Side-chain substitutions in a minibinder against a Ktedonobacterales flavoprotein

A histidine marked one end of the chosen site on this Ktedonobacterales flavoprotein, lying against the tail of a 63-residue minibinder in the starting model. All structures and outcomes below were predicted by computer, and none was measured.

Target: MTEEITKRVIYHIVCAAPPAQDVQAFVHLAQAAGWDVCLIATPHAKSFIDGQYLEQLTGHPVRSEFKPIGTTDIFPKMDAMVIAPMTLNTTTKWAQGHADTLALSQLCKGLGLGLPIVAAPCITGPFSRHPAFSPSIALLREYGVKVLYDPERYPAPQIVPWPSILEALNAAASYGPAASF

Starting binder: MKKFDDLTKEEKLKLFEEFKSYGENFYLFGKFLKEKYGEDGSLKFTQFVYENGLSDYIDKYND

Co-folded model of the target and the binder:
């Protein structure tokens, strides 16, 4: 009897921007590619999602807050991360090492662990012109984050397509299960 | 089914006022727009909001 292979885990960070309404499309794509998906929403991102439906799809509750001290972890350990949509708020805070929310704490931990991470910003015009945005993206790229940002082709309220995000994730995490040759 | 693009600017602004009465619950209002105007209704409403300088109601929750 062959022992069942444990799926690799992604933490998908969802920020409060319009593409959050469609994160189930990415969940489907990632699951079809063999990922176990755990969703973390920023507090206001909860207004863009159906947490109950997403829990049904993933088999994991959508988290947005630190668990109480002394409780056990309810998510398996992450092997990779996706943040899509990513806001200016999270971009700048993450690049500076802020870790005071569940989402930021996990994003900072992901960098510290050297995990493959893909980010897809969704930034409105005024926010994209804030002087901290471009330097923060440059820092995240220097830290090893694959940032998919194409505002000419996909201006806010869009992000790059979900299939492109999955392709980048799979490429970044190519050291997973041995590919069939 | 009436498409979002068939609405006048005045009708679109009225939808934005209705959105504010939903407590700015973007998921629920987006679902309503998809039911009434088709799958792209929520995206097109959001594009209208951004194009007309009304995005402050979304941006203030932008964490």
């Amino acid at each position: 009897m062959t022992e069942e292979i444990t799926k690799r885990v992604i933490y998908h960070i969802v920020c409060a921007a319009p593409p959050a309404q469609d994160v189930q499309a990415f969940v489907h794509l990632a699951q079809a590619a063999g990922w176990d998906v755990c969703l973390i929403a920023t507090p206001h991102a909860k207004s863009f999602i159906d947490g109950q439906y997403l829990e049904q799809l993933t088999g994991h509750p959508v988290r947005s807050e630190f668990k109480p001290i002394g409780t056990t972890d309810i998510f398996p350990k992450m092997d990779a991360m996706v943040i899509a949509p990513m806001t200016l708020n999270t971009t700048t805070k993450w690049a500076q090492g802020h870790a005071d929310t569940l989402a930021l704490s996990q994003l900072c931990k992901g960098l510290g662990l050297g995990l493959p991470i893909v980010a897809a910003p969704c930034i409105t015009g005024p926010f994209s012109r804030h002087p901290a945005f471009s330097p923060s993206i440059a820092l995240l790229r220097e830290y090893g984050v694959k940032v998919l940002y194409d505002p000419e082709r996909y201006p806010a309220p869009q992000i790059v397509p979900w299939p492109s995000i999955l392709e980048a994730l799979n490429a970044a995490a190519s050291y997973g299960p041995a590919a069939s040759f | 089914m009436k498409k979002f693009d068939d609405l006048t600017k005045e009708e679109k602004l009225k939808l934005f006022e209705e959105f504010k009465s939903y407590g700015e619950n973007f998921y629920l209002f987006g679902k309503f727009l998809k039911e009434k105007y088709g799958e792209d209704g929520s995206l097109k409403f959001t594009q209208f909001v951004y194009e007309n300088g009304l995005s402050d109601y979304i941006d203030k929750y932008n964490d």

Step 1. Phe26Pro, Asp59Asn and Asn62Leu were made together. Phe26 had touched target Pro18, Gln21 and Phe48 and shared a backbone hydrogen bond with Ser47; Asp59 and Asn62 had rested on target Phe127. The predictions seemed to leave affinity far lower. No reliable pose emerged, though proline's lack of an amide hydrogen may have contributed.

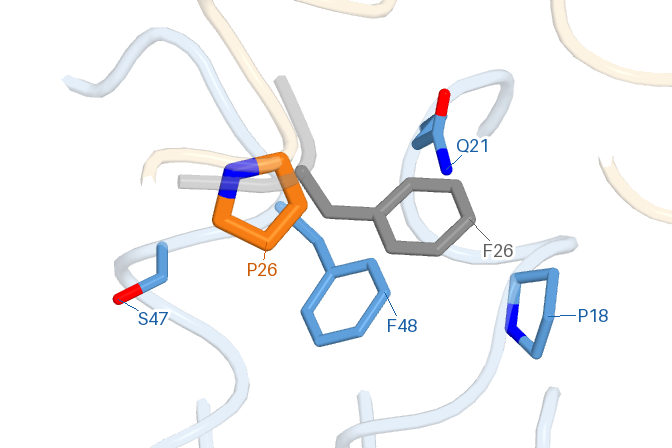
Phe26Pro near target Pro18, Gln21, Ser47 and Phe48, with the old side chain gray, the new one orange and target residues blue. Each close-up shows one of several predicted models, with close polar atoms joined by dashes; the text goes by what most predictions agree on, which may be fewer bonds.

Step 2. Asn25Ala, Tyr27Trp and Tyr61Lys replaced residues that had, respectively, grazed target Ser47, covered Phe48 to Asp50, and leaned on His44. The modelled interface was plausibly much less stable. Without a dependable pose, no single substitution could be blamed.

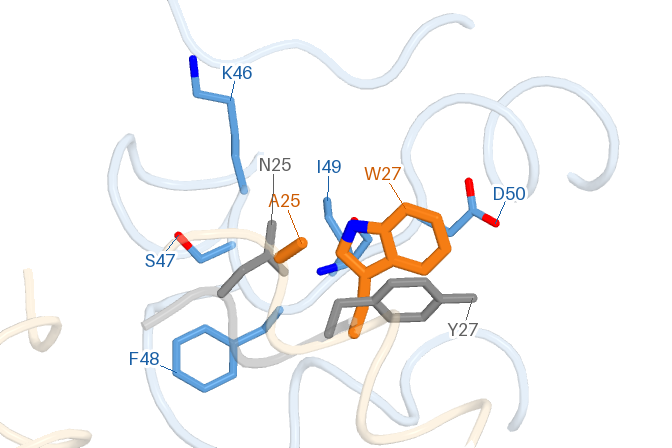
Tyr27Trp and Asn25Ala beside target Lys46 to Asp50.

Step 3. Tyr27Trp was combined with Ile58Val and Asp63Asn. Ile58 had brushed target Phe48, while the C-terminal Asp63 had hydrogen-bonded to target Thr42, His44, Asn89 and Thr90. Predicted affinity went down. The pose was again uncertain, leaving the loss of side-chain charge as only a possible cause.

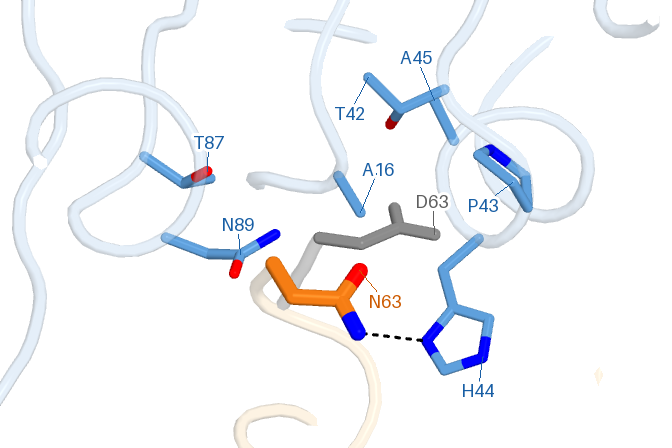
Asp63Asn among target Thr42, His44, Thr87 and Asn89.

Step 4. Tyr27Trp was paired with Thr46Tyr in the binder's third helix, where the threonine had touched target Pro18 and Pro157. Affinity appeared higher in the model, and the variant became the working design. Trp27 kept the tyrosine's contacts and added a hydrogen bond to the backbone of target Ile49, while Tyr46 reached target Phe48 as well as both prolines. An indole NH can donate such a bond, and aromatic rings pack well on proline, so either may have helped.

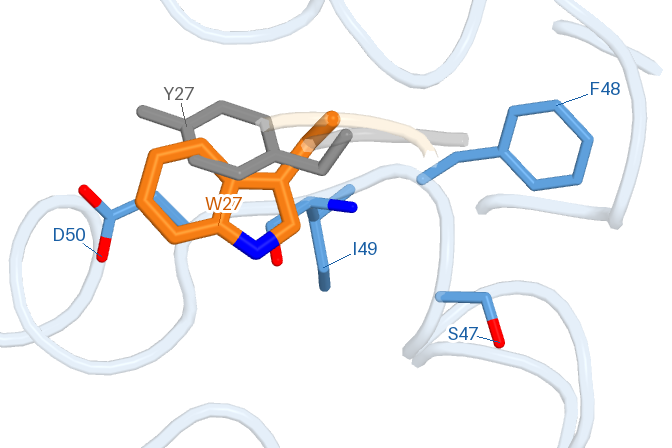
Tyr27Trp against target Ser47, Phe48, Ile49 and Asp50.

Step 5. Tyr46Thr, Gln47Leu and Tyr50Gln altered the binder helix facing target Pro18, Phe48, Pro157 and Thr124. The computed interface was plausibly far less stable. No trustworthy pose was found, but removing two rings probably left this largely nonpolar surface poorly covered.

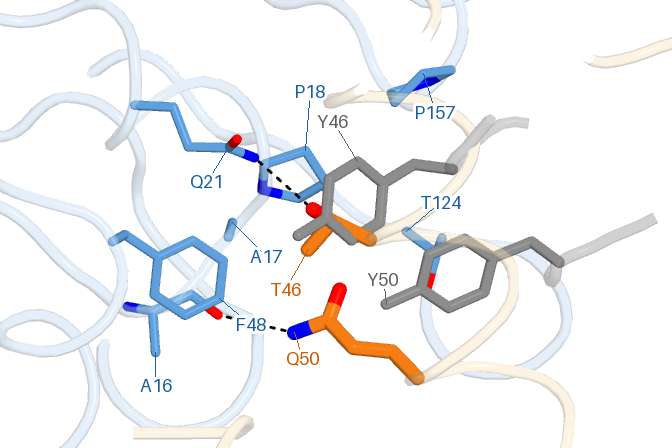
Tyr46Thr and Tyr50Gln near target Pro18, Phe48, Thr124 and Pro157.

Step 6. Leu43Phe changed a residue lying on target Pro157 and Gln158, while Tyr61Ser and Asp63Leu changed the tail around target His44. Predicted affinity fell steeply. Phe43 retained the leucine's partners, but Ser61 and Leu63 made only glancing contacts, suggesting that the tail had lost its hold.

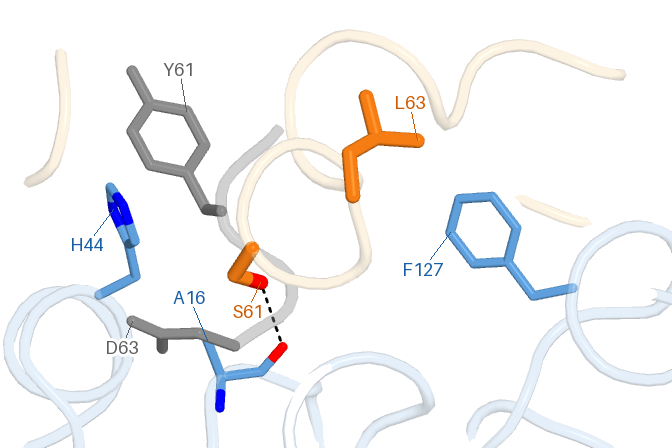
Asp63Leu and Tyr61Ser near target Ala16, His44 and Phe127, with the old binder laid onto the new pose.

Step 7. Tyr50Phe and Tyr61Glu replaced tyrosines resting on target Thr124 and His44, respectively. The pair seemed to lower modelled affinity. Phe50 gained contact with target Pro18, Ala156 and Pro157, but Glu61 scarcely reached His44, and binder Asp63 lost its hydrogen bonds to target Thr42 and His44. A second carboxylate nearby may have unsettled the tail.

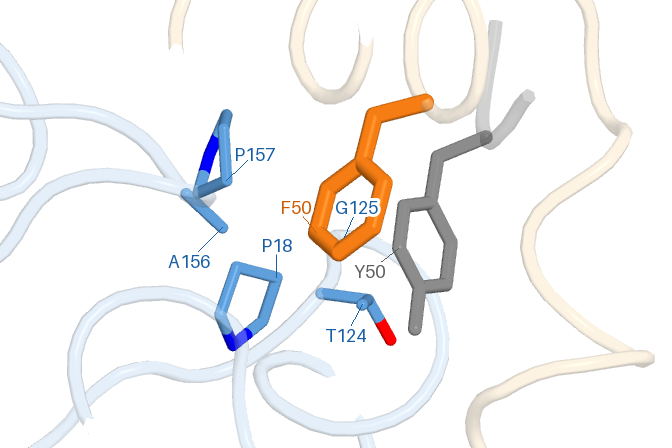
Tyr50Phe among target Pro18, Thr124, Ala156 and Pro157.

Step 8. Glu24Arg and Tyr50Lys affected a backbone bond partner of target Ser47 and the ring on target Thr124. The predicted interface was plausibly less stable. Arg24 preserved its bond, whereas Lys50 traded the packing for a hydrogen bond to the backbone of target Ala156, perhaps poor compensation for a ring. Binder Asp63 also lost a bond to target His44.

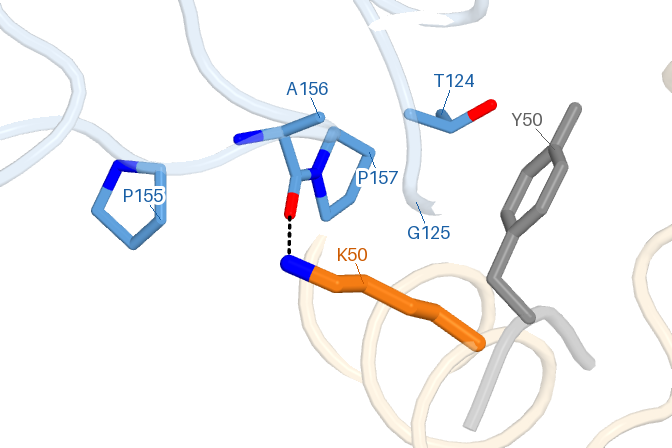
Tyr50Lys near target Thr124, Ala156 and Pro157.

Step 9. Lys60Pro, at a position without steady target contact, accompanied Asp63Met, which removed the carboxylate beside target Thr42 and His44. Predicted affinity stayed about the same, and neither was kept. Pro60 grazed His44, while Met63 packed on target Phe127 and formed backbone bonds with Leu88 and Asn89. This alternative attachment apparently offset the lost bonds.

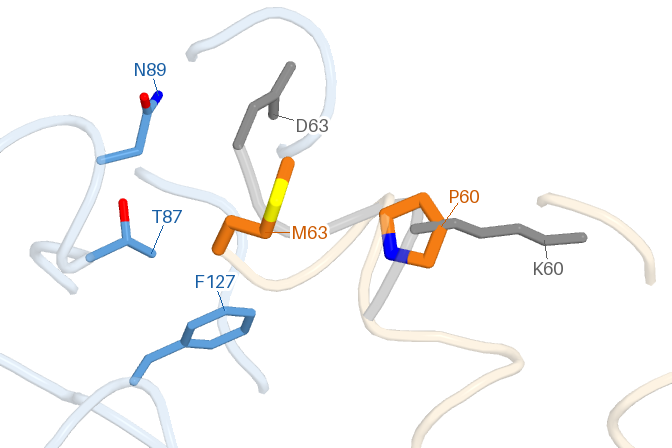
Asp63Met and Lys60Pro near target Thr87, Asn89 and Phe127, with the old binder laid onto the new pose.

Step 10. Asn25Asp and Phe26Asn changed residues beside target Ser47 and Phe48, and Tyr46Trp enlarged the ring on target Pro18, Phe48 and Pro157. Computed affinity appeared lower. Asn26 added hydrogen bonds to target Gln21 and Ser47, and Trp46 gained no partners, while binder Leu43 left target Pro157. The new bonds may not have repaid the cost of placing a polar group against Phe48.

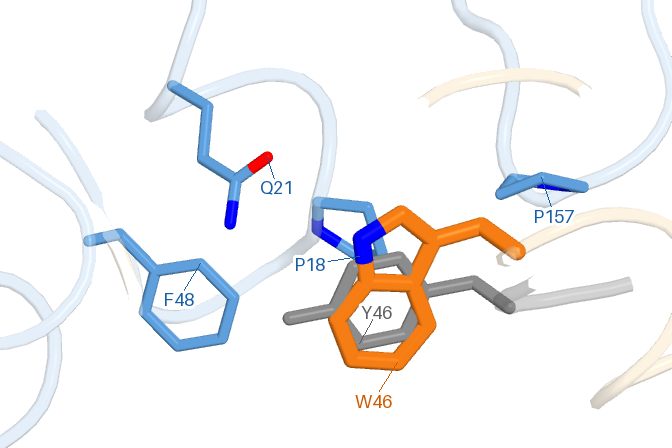
Tyr46Trp among target Pro18, Gln21, Phe48 and Pro157.

Step 11. Phe26Pro and Trp27Tyr replaced the two rings lying along target Ser47 to Asp50. The modelled interface was plausibly less stable. Both new residues still packed there, but Pro26 lacked the backbone bond to Ser47 and Tyr27 the bond to Ile49; binder Tyr46 also left target Phe48. Any of these losses could have mattered.

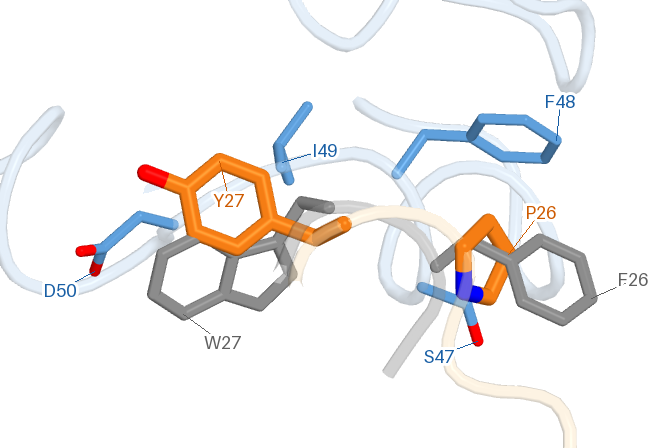
Trp27Tyr and Phe26Pro along target Ser47 to Asp50.

Step 12. Tyr46Phe removed a hydroxyl from the ring on target Pro18, Phe48 and Pro157, and Asp63Glu lengthened the acid at target Thr42 and His44. Predicted affinity declined. Phe46 no longer reached Phe48, and Glu63 lost bonds to the target's His44 side chain and Thr87. Both positions may have been sensitive to reach.

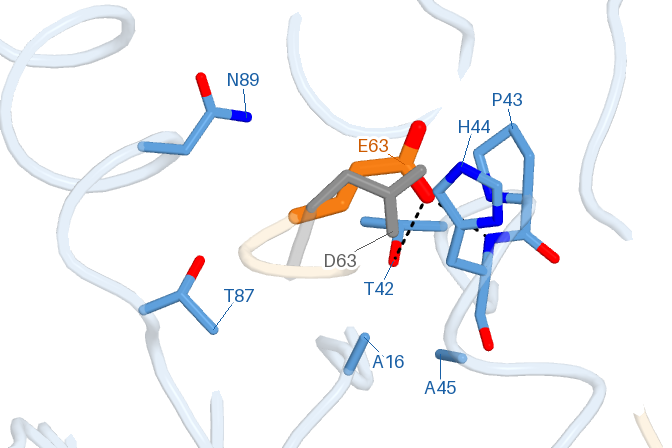
Asp63Glu near target Thr42, Pro43, His44 and Thr87.

Step 13. Phe26Leu, Leu43Trp and Tyr61Leu altered the contacts with target Phe48, Pro157 and His44, respectively. They seemed to leave predicted affinity about where it was, and were not retained. Each new residue kept its predecessor's partners, and Leu61 added Phe48 and a backbone bond to His44, although binder Asp63 lost a bond there. Nonpolar bulk apparently sufficed without an aromatic ring at binder positions 26 and 61.

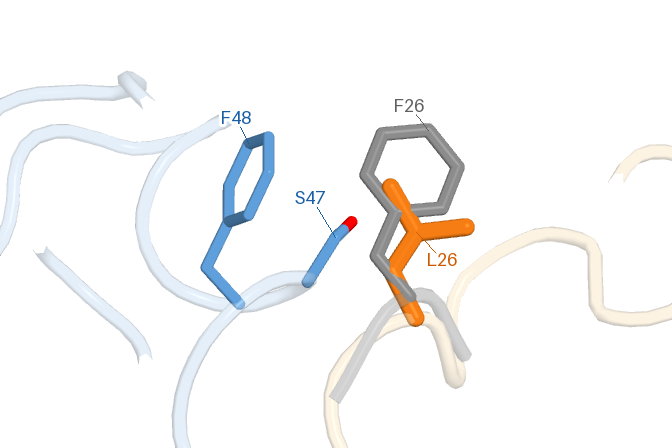
Phe26Leu beside target Ser47 and Phe48.

Step 14. Gly23Pro and Asn25Ala changed a binder loop in which glycine had made no steady contact and asparagine had skimmed target Ser47; Tyr61Met replaced the ring on target His44. The computed interface was plausibly more stable, and all three entered the working design. Pro23 took over from binder Glu24 in bonding to Ser47 through the backbone, Ala25 still skimmed that serine, and Met61 packed on His44. Proline may have stiffened the loop, though its effect was not isolated.

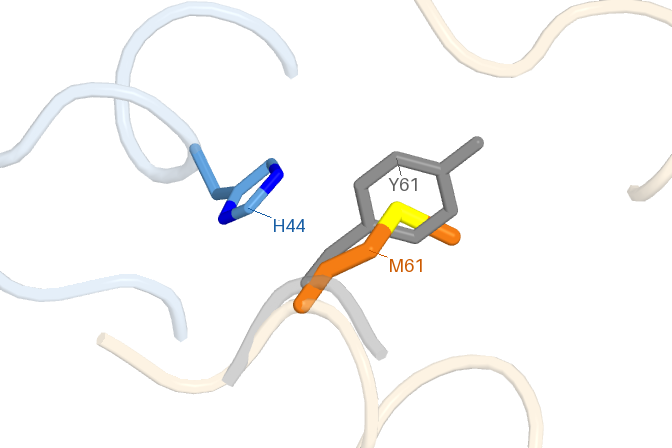
Tyr61Met against target His44.

Step 15. Lys9Tyr and Phe16Tyr in the binder's first helix, and Gly41Ala in its third, involved positions without steady target contact. Predicted affinity went up, and all three were kept. The new residues made no lasting target contact either, so the contacts did not explain the gain; alanine may have steadied its helix.

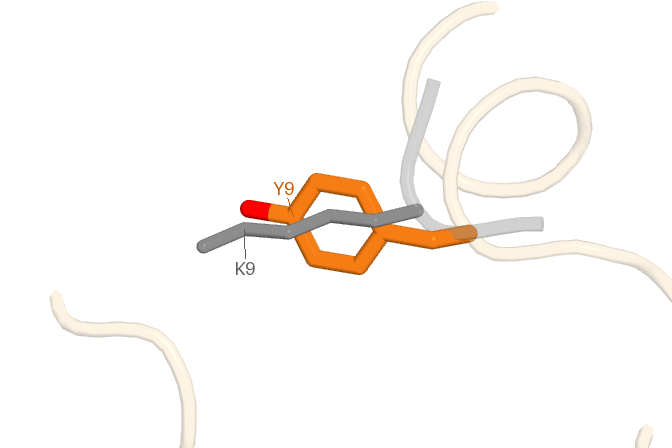
Lys9Tyr, with no target residue close enough to be drawn.

The design from step 15 was the best overall, with a confidently modelled interface and predicted binding far better than at the start. It carried the substitutions from steps 4, 14 and 15.

Final binder: MKKFDDLTYEEKLKLYEEFKSYPEAFWLFGKFLKEKYGEDASLKFYQFVYENGLSDYIDKMND

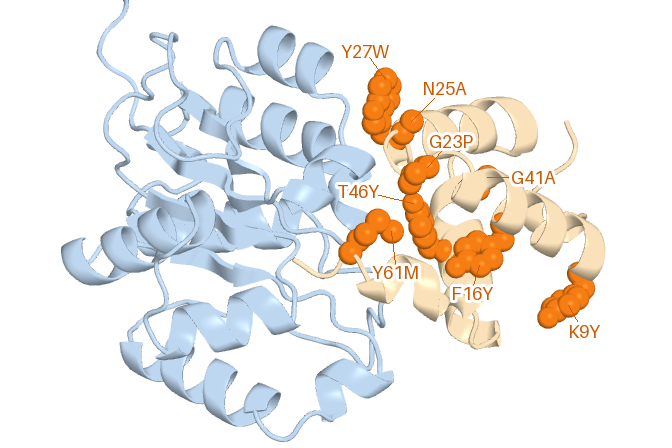
The final complex, with the target pale blue, the binder pale orange and side chains that differ from the start as orange spheres.

The predictions favored a binder that followed target Ser47 to Asp50 with backbone hydrogen bonds, using a nonpolar residue at position 26 and tryptophan at 27, preceded by a loop containing Pro23. They favored binder tyrosines at 46 and 50 over the target patch formed by Pro18, Phe48, Thr124 and Pro157. Target His44 suited a sizeable uncharged residue at binder position 61, together with Asp63, although methionine at 63 found a comparable arrangement alongside Pro60. Binder Lys34 and Ser42 paired with target Asp22 and Gln21 but were never varied. Because substitutions always came in groups, the cautions remain tentative: the predictions disfavored variants with proline or asparagine at binder position 26, threonine at 46, glutamine or lysine at 50, small or charged residues at 61, and asparagine, leucine or glutamate at 63.